The target is a TlpA disulfide reductase family protein from Oxalobacteraceae, or possibly one domain of it. The binding site brings together helices, strands and loops, including the start of the chain, and mixes hydrophobic side chains with polar and charged ones.

Target sequence: MTMTLPDSKGQPQKLSQWQGKFLVVNFWATWCAPCVQEMPELSALQNELAAKNIQLLGLGIDSPGNIAEFAEKYKITYPLFAAGMEGTELSRQLGNQAGGLPFTVLIAPDGSLVKSYLGRLKMDELRADITKLTM

The binder is a 120-residue nanobody, and it starts as: QVQLQESGGGLVQPGGSLRLSCTASESISSMGTIGWYRQISGKERELVARIWIFFGDEDYSDSVKGRFTITRDNTKNTVYLQMNSLKRGDTAVYYCNAQLSPGYREEDIWGQGTQVTVSS

Structure prediction before any mutation:
Amino acid sequence: MTMTLPDSKGQPQKLSQWQGKFLVVNFWATWCAPCVQEMPELSALQNELAAKNIQLLGLGIDSPGNIAEFAEKYKITYPLFAAGMEGTELSRQLGNQAGGLPFTVLIAPDGSLVKSYLGRLKMDELRADITKLTM
Amino acid sequence: QVQLQESGGGLVQPGGSLRLSCTASESISSMGTIGWYRQISGKERELVARIWIFFGDEDYSDSVKGRFTITRDNTKNTVYLQMNSLKRGDTAVYYCNAQLSPGYREEDIWGQGTQVTVSS
Repeated sequence: MTMTLPDSKGQPQKLSQWQGKFLVVNFWATWCAPCVQEMPELSALQNELAAKNIQLLGLGIDSPGNIAEFAEKYKITYPLFAAGMEGTELSRQLGNQAGGLPFTVLIAPDGSLVKSYLGRLKMDELRADITKLTM
Repeated sequence: QVQLQESGGGLVQPGGSLRLSCTASESISSMGTIGWYRQISGKERELVARIWIFFGDEDYSDSVKGRFTITRDNTKNTVYLQMNSLKRGDTAVYYCNAQLSPGYREEDIWGQGTQVTVSS
């Protein structure tokens, strides 16, 4: 079953379109204060990541409309998707048993889970981990 | 260390069916791929079917497409291969394989193999 999620415009998108890149997949919601607090930092990081063949994706436990409104208000520059309850289940399968947010995973080009982060990201730690991936 | 245990192999007549199981000692949700390869006597190991866990995509070799179906049960850390319309050419040792990258180190994990023999 291919993973397909609506983007912020409601258009279905297959996540396999980013196969072959390292992915930083951030599970979030508009009602999640620590999620909202870190997302501008993630948005600022995206250009640096893209140069290293790394793609940041935001999987929102929220409606497409809420996600679109949030992205416009806070000028989020990386792709956001309405993952809904499917996103909650996916995060649990990736090790987020309690369903806490934010939850972030690093996915290797072959799709395997490399590392996960529960709670607000420490950007210096994330940058160090990403640097290891580009060596 | 992740371990994979296959079961379900055996002797079956042409046209028959078998279902192979592969149970992982840890969660399959963190794997990149999990699936089945086979080694026909005298040949190199070849892909049969696999699931890209995060993406959900499935790959099948042309020789089994339409006859074999791969499925998974994340709650049991198990992947299944339903083999229908079996042919004598499907006789092989079937190996479960998983690809994962714990701690930035790529690993291939292989099961011990289970023999499938299609013979009248």

Residues are numbered sequentially along each chain, without an antibody numbering scheme. All structures and changes in binding here are computed, and none is confirmed by measurement. Each mutant is compared with the parent, the best design so far.

## Positions 54 and 55

Would swapping Phe54 to Tyr and Phe55 to His help or hurt binding?

Prediction: Hurt, badly. In the parent, these CDR2 rings lie against a largely hydrophobic patch of the target, Phe54 on Leu15, Leu90 and Ile107, and Phe55 on Leu15, Ser16, Gln19 and Leu23. The mutant has no reliable modelled pose. Both swaps add polarity, which may suit the patch poorly, but their effects can't be separated here.

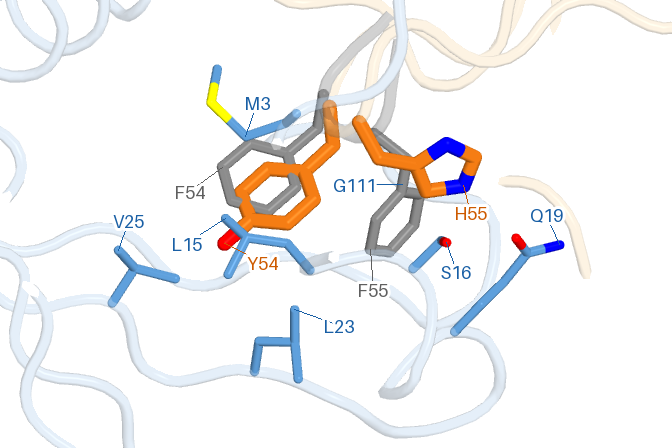
Phe54 to Tyr and Phe55 to His, overlaid on the parent's pose near the target's Leu15, Gln19 and Leu23, with old side chains gray, new ones orange and target residues blue. In every panel, a dashed line is a polar contact in that particular model; the text goes by what most predictions agree on, which may be fewer bonds.

## Position 55

Briefly, what does Phe55 to Val do to binding?

Prediction: Greatly impairs it. Besides packing its ring, Phe55 makes a backbone hydrogen bond with the target's Met3. With Val, no dependable pose emerges. Val is hydrophobic too, but probably too short to cover the same surface.

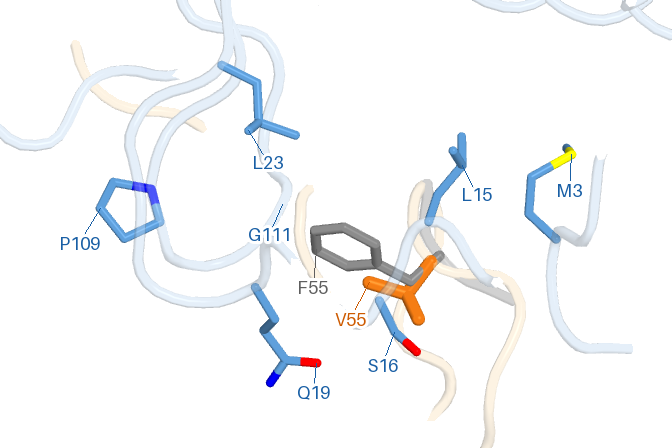
Phe55 to Val, overlaid on the parent's pose beside the target's Met3, Leu15, Gln19 and Leu23.

## Position 104

A colleague asks: with Tyr104 to Arg, does the nanobody bind more or less strongly?

Prediction: Less strongly. Tyr104, in CDR3, rests on the target's Val114, Asp129, Lys132 and Leu133, and hydrogen bonds to Asp129. Arg could in principle pair with that Asp, but the mutant's placement is uncertain. Losing the ring and bringing a positive charge near the target's Lys132 may both cost something.

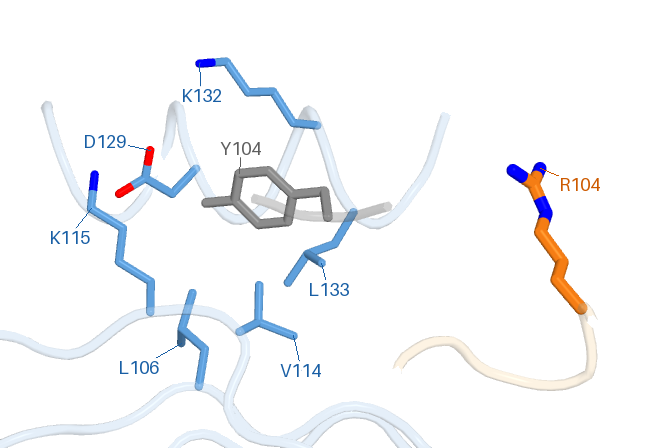
Tyr104 to Arg, overlaid on the parent's pose among the target's Val114, Asp129, Lys132 and Leu133.

## Position 104 again

What does Tyr104 to Phe do to the strength of the complex?

Prediction: Strengthens it. Phe gives up the hydrogen bond to the target's Asp129, but keeps the packing and adds contact with the target's Lys115. The ring seems to matter more than the hydroxyl. This mutant becomes the parent.

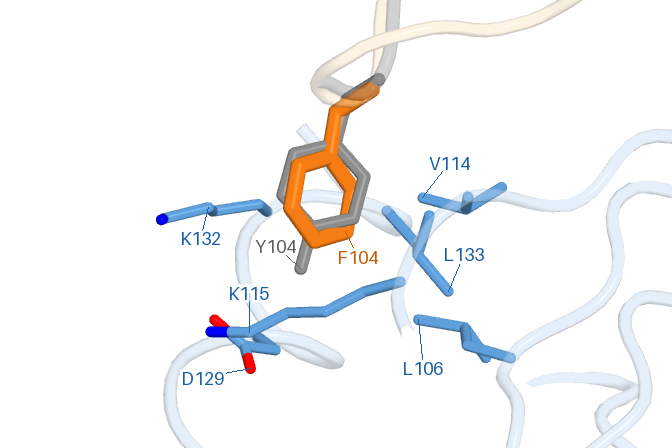
Tyr104 to Phe, with the target's Val114, Lys115, Asp129, Lys132 and Leu133.

## Positions 54 and 104

Would Phe54 to Leu, together with Phe104 to Met, help or hurt?

Prediction: Hurt, by a lot. In this parent, Phe54 touches the target's Leu15, Leu90, Leu94, Ile107 and Gly111, while Phe104 covers the patch around Val114. The mutant finds no convincing pose. Both replacements are hydrophobic, so ring shape may matter at one position or both.

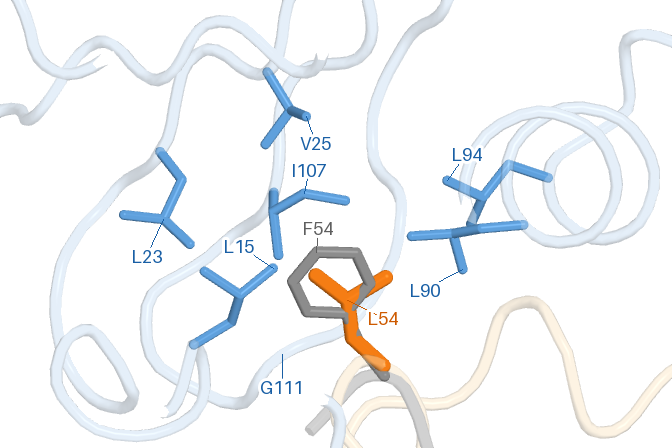
Phe54 to Leu, with the target's Leu15, Leu90, Leu94 and Ile107.

## Position 55 again

In short, how does Phe55 to His alone affect binding?

Prediction: Severely impairs it. The parent's ring sits on the target's Leu15, Ser16, Gln19, Leu23 and Gly111, and His leaves no trustworthy pose. Taken with Val, this suggests a need for both size and hydrophobicity. His could also account for the first mutant's decline, leaving Tyr54 unjudged.

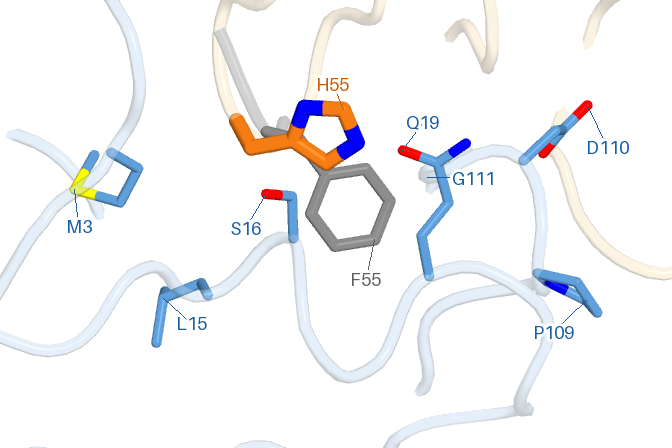
Phe55 to His, overlaid on the parent's pose near the target's Leu15, Ser16 and Gln19.

## Position 32

Is the Gly32 to Ser mutant a stronger or weaker binder than the parent?

Prediction: Much weaker. Gly32, in CDR1, only grazes the target's Asp110, Gly111 and Ser112, and the mutant can't be placed reliably. Such light contacts explain little. There may be no room for a side chain, or the loop may need glycine's backbone freedom.

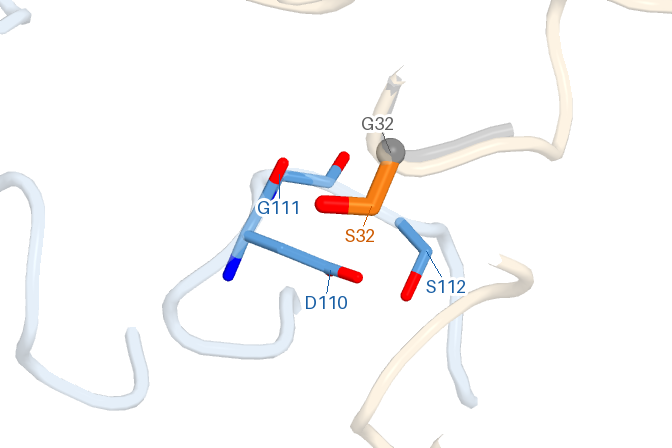
Gly32 to Ser, overlaid on the parent's pose next to the target's Asp110, Gly111 and Ser112.

## Positions 33 and 57

What do Thr33 to Ile and Asp57 to Glu do to the complex?

Prediction: Weaken it sharply. Thr33, in CDR1, brushes the target's Asp110, and Asp57, in CDR2, hydrogen bonds to the target's Thr2 and Ser16. The mutant's pose is unresolved. Glu may be too long for those bonds, though Ile could equally be responsible.

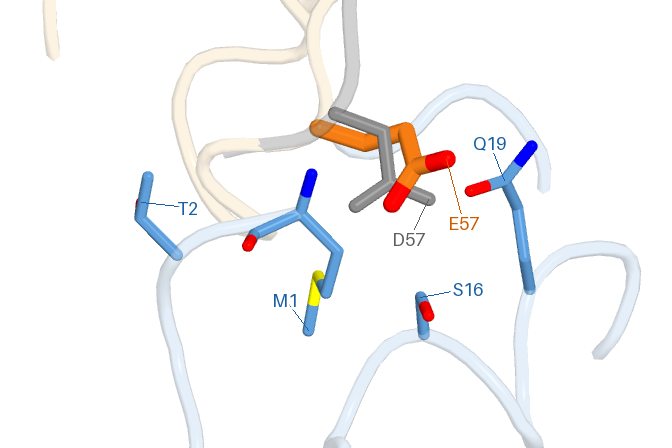
Asp57 to Glu, with the target's Met1, Thr2, Ser16 and Gln19.

## Position 52

Would Trp52 to Lys help or hurt the interaction?

Prediction: Hurt. Trp52, in CDR2, lies across the target's Gln19 and Asp110. Lys still touches Gln19 and hydrogen bonds to it, but loses Asp110.

Elsewhere, CDR2 gains contacts with the target's Val25 and Met1, while the binder's Ser30 loses its hold on Leu113 and Asp57 its bond to Ser16. The broad Trp ring may help seat the whole interface.

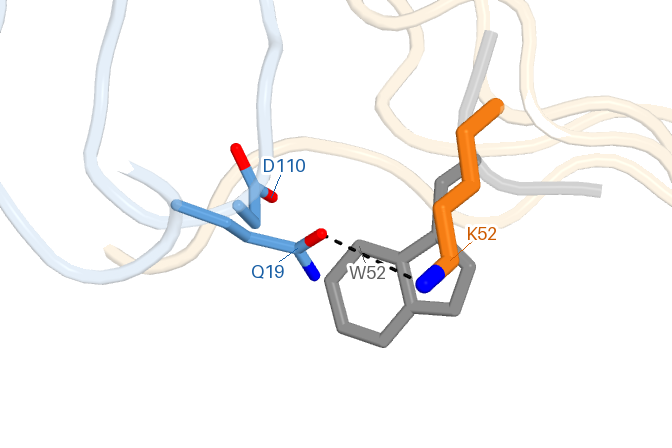
Trp52 to Lys, with the target's Gln19 and Asp110.

## Position 99

Briefly, what does Gln99 to Leu mean for binding?

Prediction: No real effect. Gln99, in CDR3, skims the target's Asp110 and Ser112. Leu packs against Asp110, but a hydrocarbon presumably has little to offer a carboxylate. The parent keeps Gln.

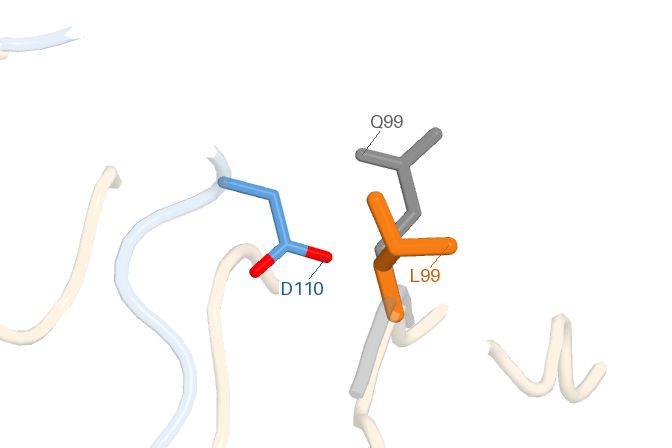
Gln99 to Leu, beside the target's Asp110.

## Positions 52 and 57

Suppose a colleague swaps Trp52 to Arg and Asp57 to Ser: is binding stronger or weaker?

Prediction: Far weaker. The swaps remove the ring on the target's Gln19 and Asp110 and the carboxylate bonded to its Thr2 and Ser16. No credible pose results, and either loss could be the cause.

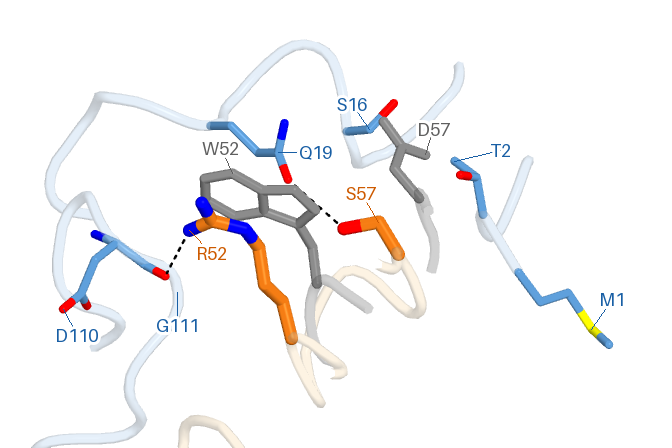
Trp52 to Arg and Asp57 to Ser, with the target's Thr2, Ser16, Gln19 and Asp110.

## Position 99 again

What does Gln99 to Arg do to the strength of the complex?

Prediction: Strengthens it. Where Gln makes only glancing contact, Arg packs on the target's Asp110 and forms a salt bridge with it. Since Leu also packs there without benefit, the charge is the likely advantage.

The binder's Glu106 now also touches the target's Ala108 and Asp110 and hydrogen bonds to the Asp110 backbone, perhaps because Arg eases the repulsion between the two acids. Arg99 is carried forward.

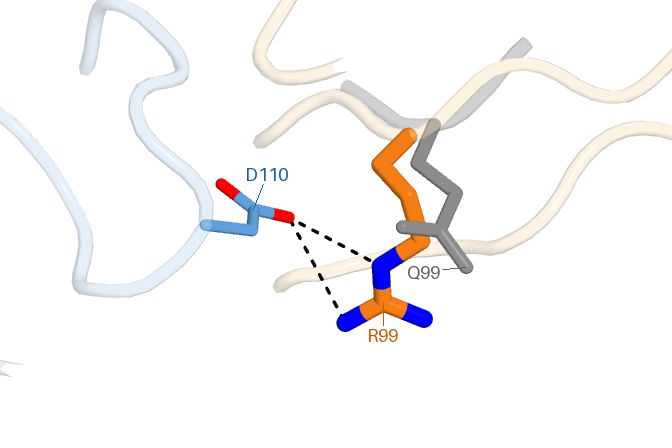
Gln99 to Arg, beside the target's Asp110.

## Position 102

Would Pro102 to Ile help or hurt?

Prediction: Help, a great deal. The contacts don't explain it, as neither residue at this CDR3 position touches the target consistently. The binder even loses contacts between Phe54 and the target's Ile107, Gly56 and its Met1, and Phe104 and its Lys115. Removing proline's backbone constraint might let the loop settle better. Ile102 joins the parent.

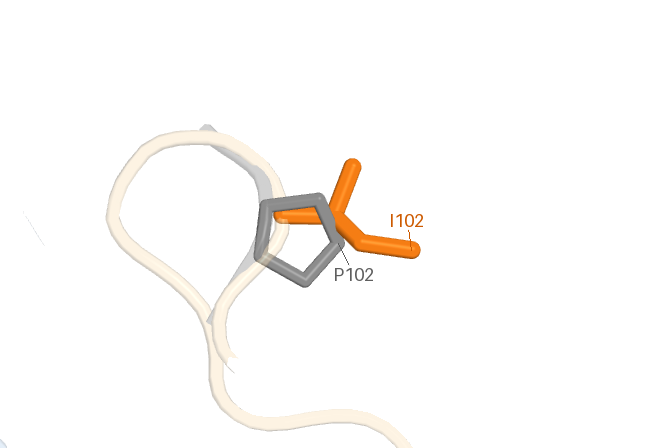
Pro102 to Ile, with no target residue close enough to draw.

## Position 52 again

In brief, how does Trp52 to Asn affect binding?

Prediction: Heavily impairs it. Trp spans the target's Gln19 and Asp110, and with Asn the complex has no well-defined pose. A small amide probably can't replace so much surface.

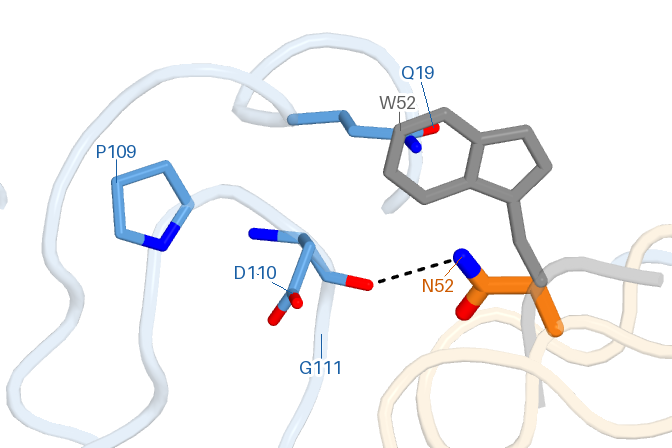
Trp52 to Asn, with the target's Gln19, Pro109, Asp110 and Gly111.

## Positions 54 and 57

With Phe54 to Pro and Asp57 to Ser, should we expect tighter or looser binding?

Prediction: Much looser. Here Phe54 packs on the target's Leu15, Leu90 and Leu94, and Asp57 hydrogen bonds to its Ser16. The mutant doesn't dock convincingly. Pro removes the aromatic ring and may distort CDR2, but its share can't be told from that of Ser.

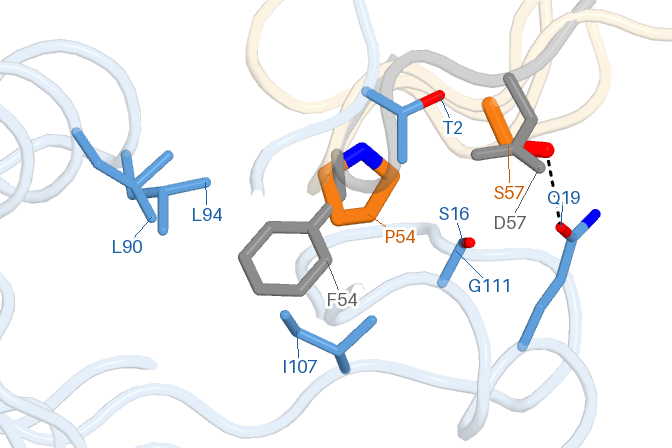
Phe54 to Pro and Asp57 to Ser, with the target's Ser16, Leu90, Leu94 and Ile107.

## Positions 30 and 103

What do Ser30 to Thr and Gly103 to Asn do to the complex?

Prediction: Strengthen it. Thr30, in CDR1, keeps Ser's packing and backbone hydrogen bond with the target's Leu113. In CDR3, Gly103 just reaches the target's Val114, while Asn makes no lasting contact.

The binder's Ser29 gains a hydrogen bond to the backbone of the target's Gln93, and Phe54 regains contact with Ile107. Neither swap can be credited alone, and both are carried forward.

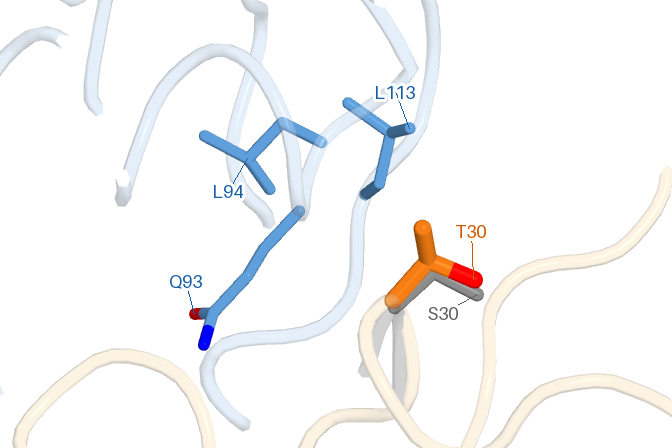
Ser30 to Thr, with the target's Gln93, Leu94 and Leu113.

## Positions 56 and 106

Would Gly56 to Ser and Glu106 to Pro help or hurt?

Prediction: Hurt, considerably. In CDR2, Gly56 makes a backbone hydrogen bond with the target's Met1, whereas Ser bonds to and packs on Thr2. In CDR3, Pro106 sheds an acid near the target's Asp110, but also all of Glu's contacts with Ala108 and Asp110. The binder's Asp57 loses its bond to Ser16 too. Either swap could drive the decline.

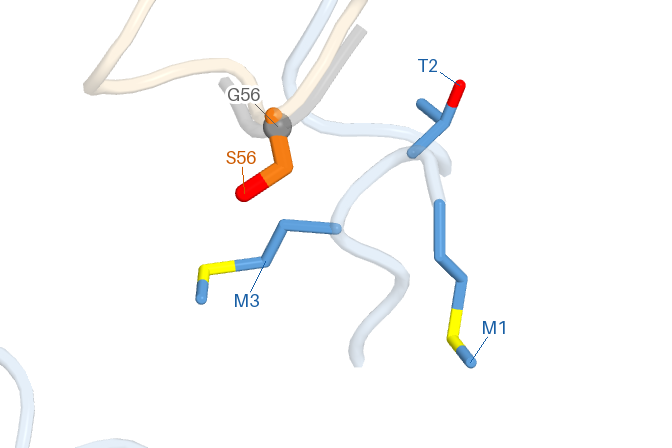
Gly56 to Ser, with the target's Met1, Thr2 and Met3.

## Position 52 in the current parent

Briefly, what does Trp52 to Asn do now that Thr30 and Asn103 are present?

Prediction: Impairs binding, though less severely than before. This time there is a pose, in which Asn hydrogen bonds to the backbone of the target's Asp110 but lacks Trp's packing on Gln19 and Asp110.

The binder's Arg99 also stops packing on Asp110. New CDR2 contacts with the target's Gly111 and Thr2 apparently don't compensate, and Trp52 stays.

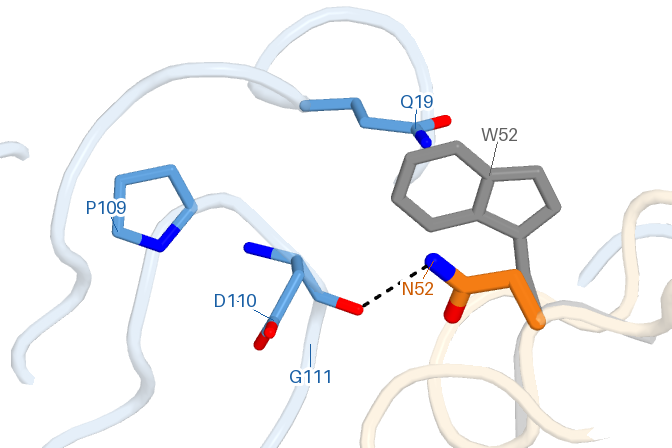
Trp52 to Asn, near the target's Gln19, Pro109, Asp110 and Gly111.

## What this target wants

The best design carries Ser30 to Thr, Gln99 to Arg, Pro102 to Ile, Gly103 to Asn and Tyr104 to Phe. It is predicted to bind far better than the starting nanobody, with a confidently modelled interface.

Final sequence: QVQLQESGGGLVQPGGSLRLSCTASESISTMGTIGWYRQISGKERELVARIWIFFGDEDYSDSVKGRFTITRDNTKNTVYLQMNSLKRGDTAVYYCNARLSINFREEDIWGQGTQVTVSS

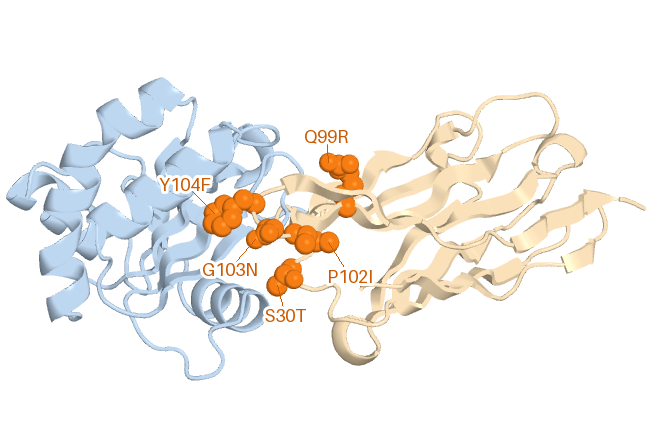
The whole final complex, with the target pale blue, the binder pale orange and the side chains that differ from the start as orange spheres.

The predictions favor large, hydrophobic rings on the binder. Phe55 covers the target's Leu15, Trp18 and Leu23, Trp52 spans Gln19 and Asp110, and Phe104 lies between Val114 and Leu133. Phe54 fills the patch formed by the target's Leu15, Leu90, Leu94 and Ile107, although it is never swapped alone.

Around the rings, they favor a positive Arg99 facing the target's Asp110, and Ile over Pro at 102, for reasons the contacts leave open. Hydrogen bonds complete the modelled interface: the binder's Ser29 to the target's Gln93, Thr30 to Leu113, Phe55 to Met3, Gly56 to Met1, Asp57 to Ser16, Ser101 to Ser112 and Glu106 to Asp110.

The predictions argue against Val or His at binder position 55, Lys or Asn at 52, Arg at 104, and even a side chain as small as Ser at 32. Changes at 33, 56, 57 and 106 fare poorly too, but only in pairs, so that warning is less certain.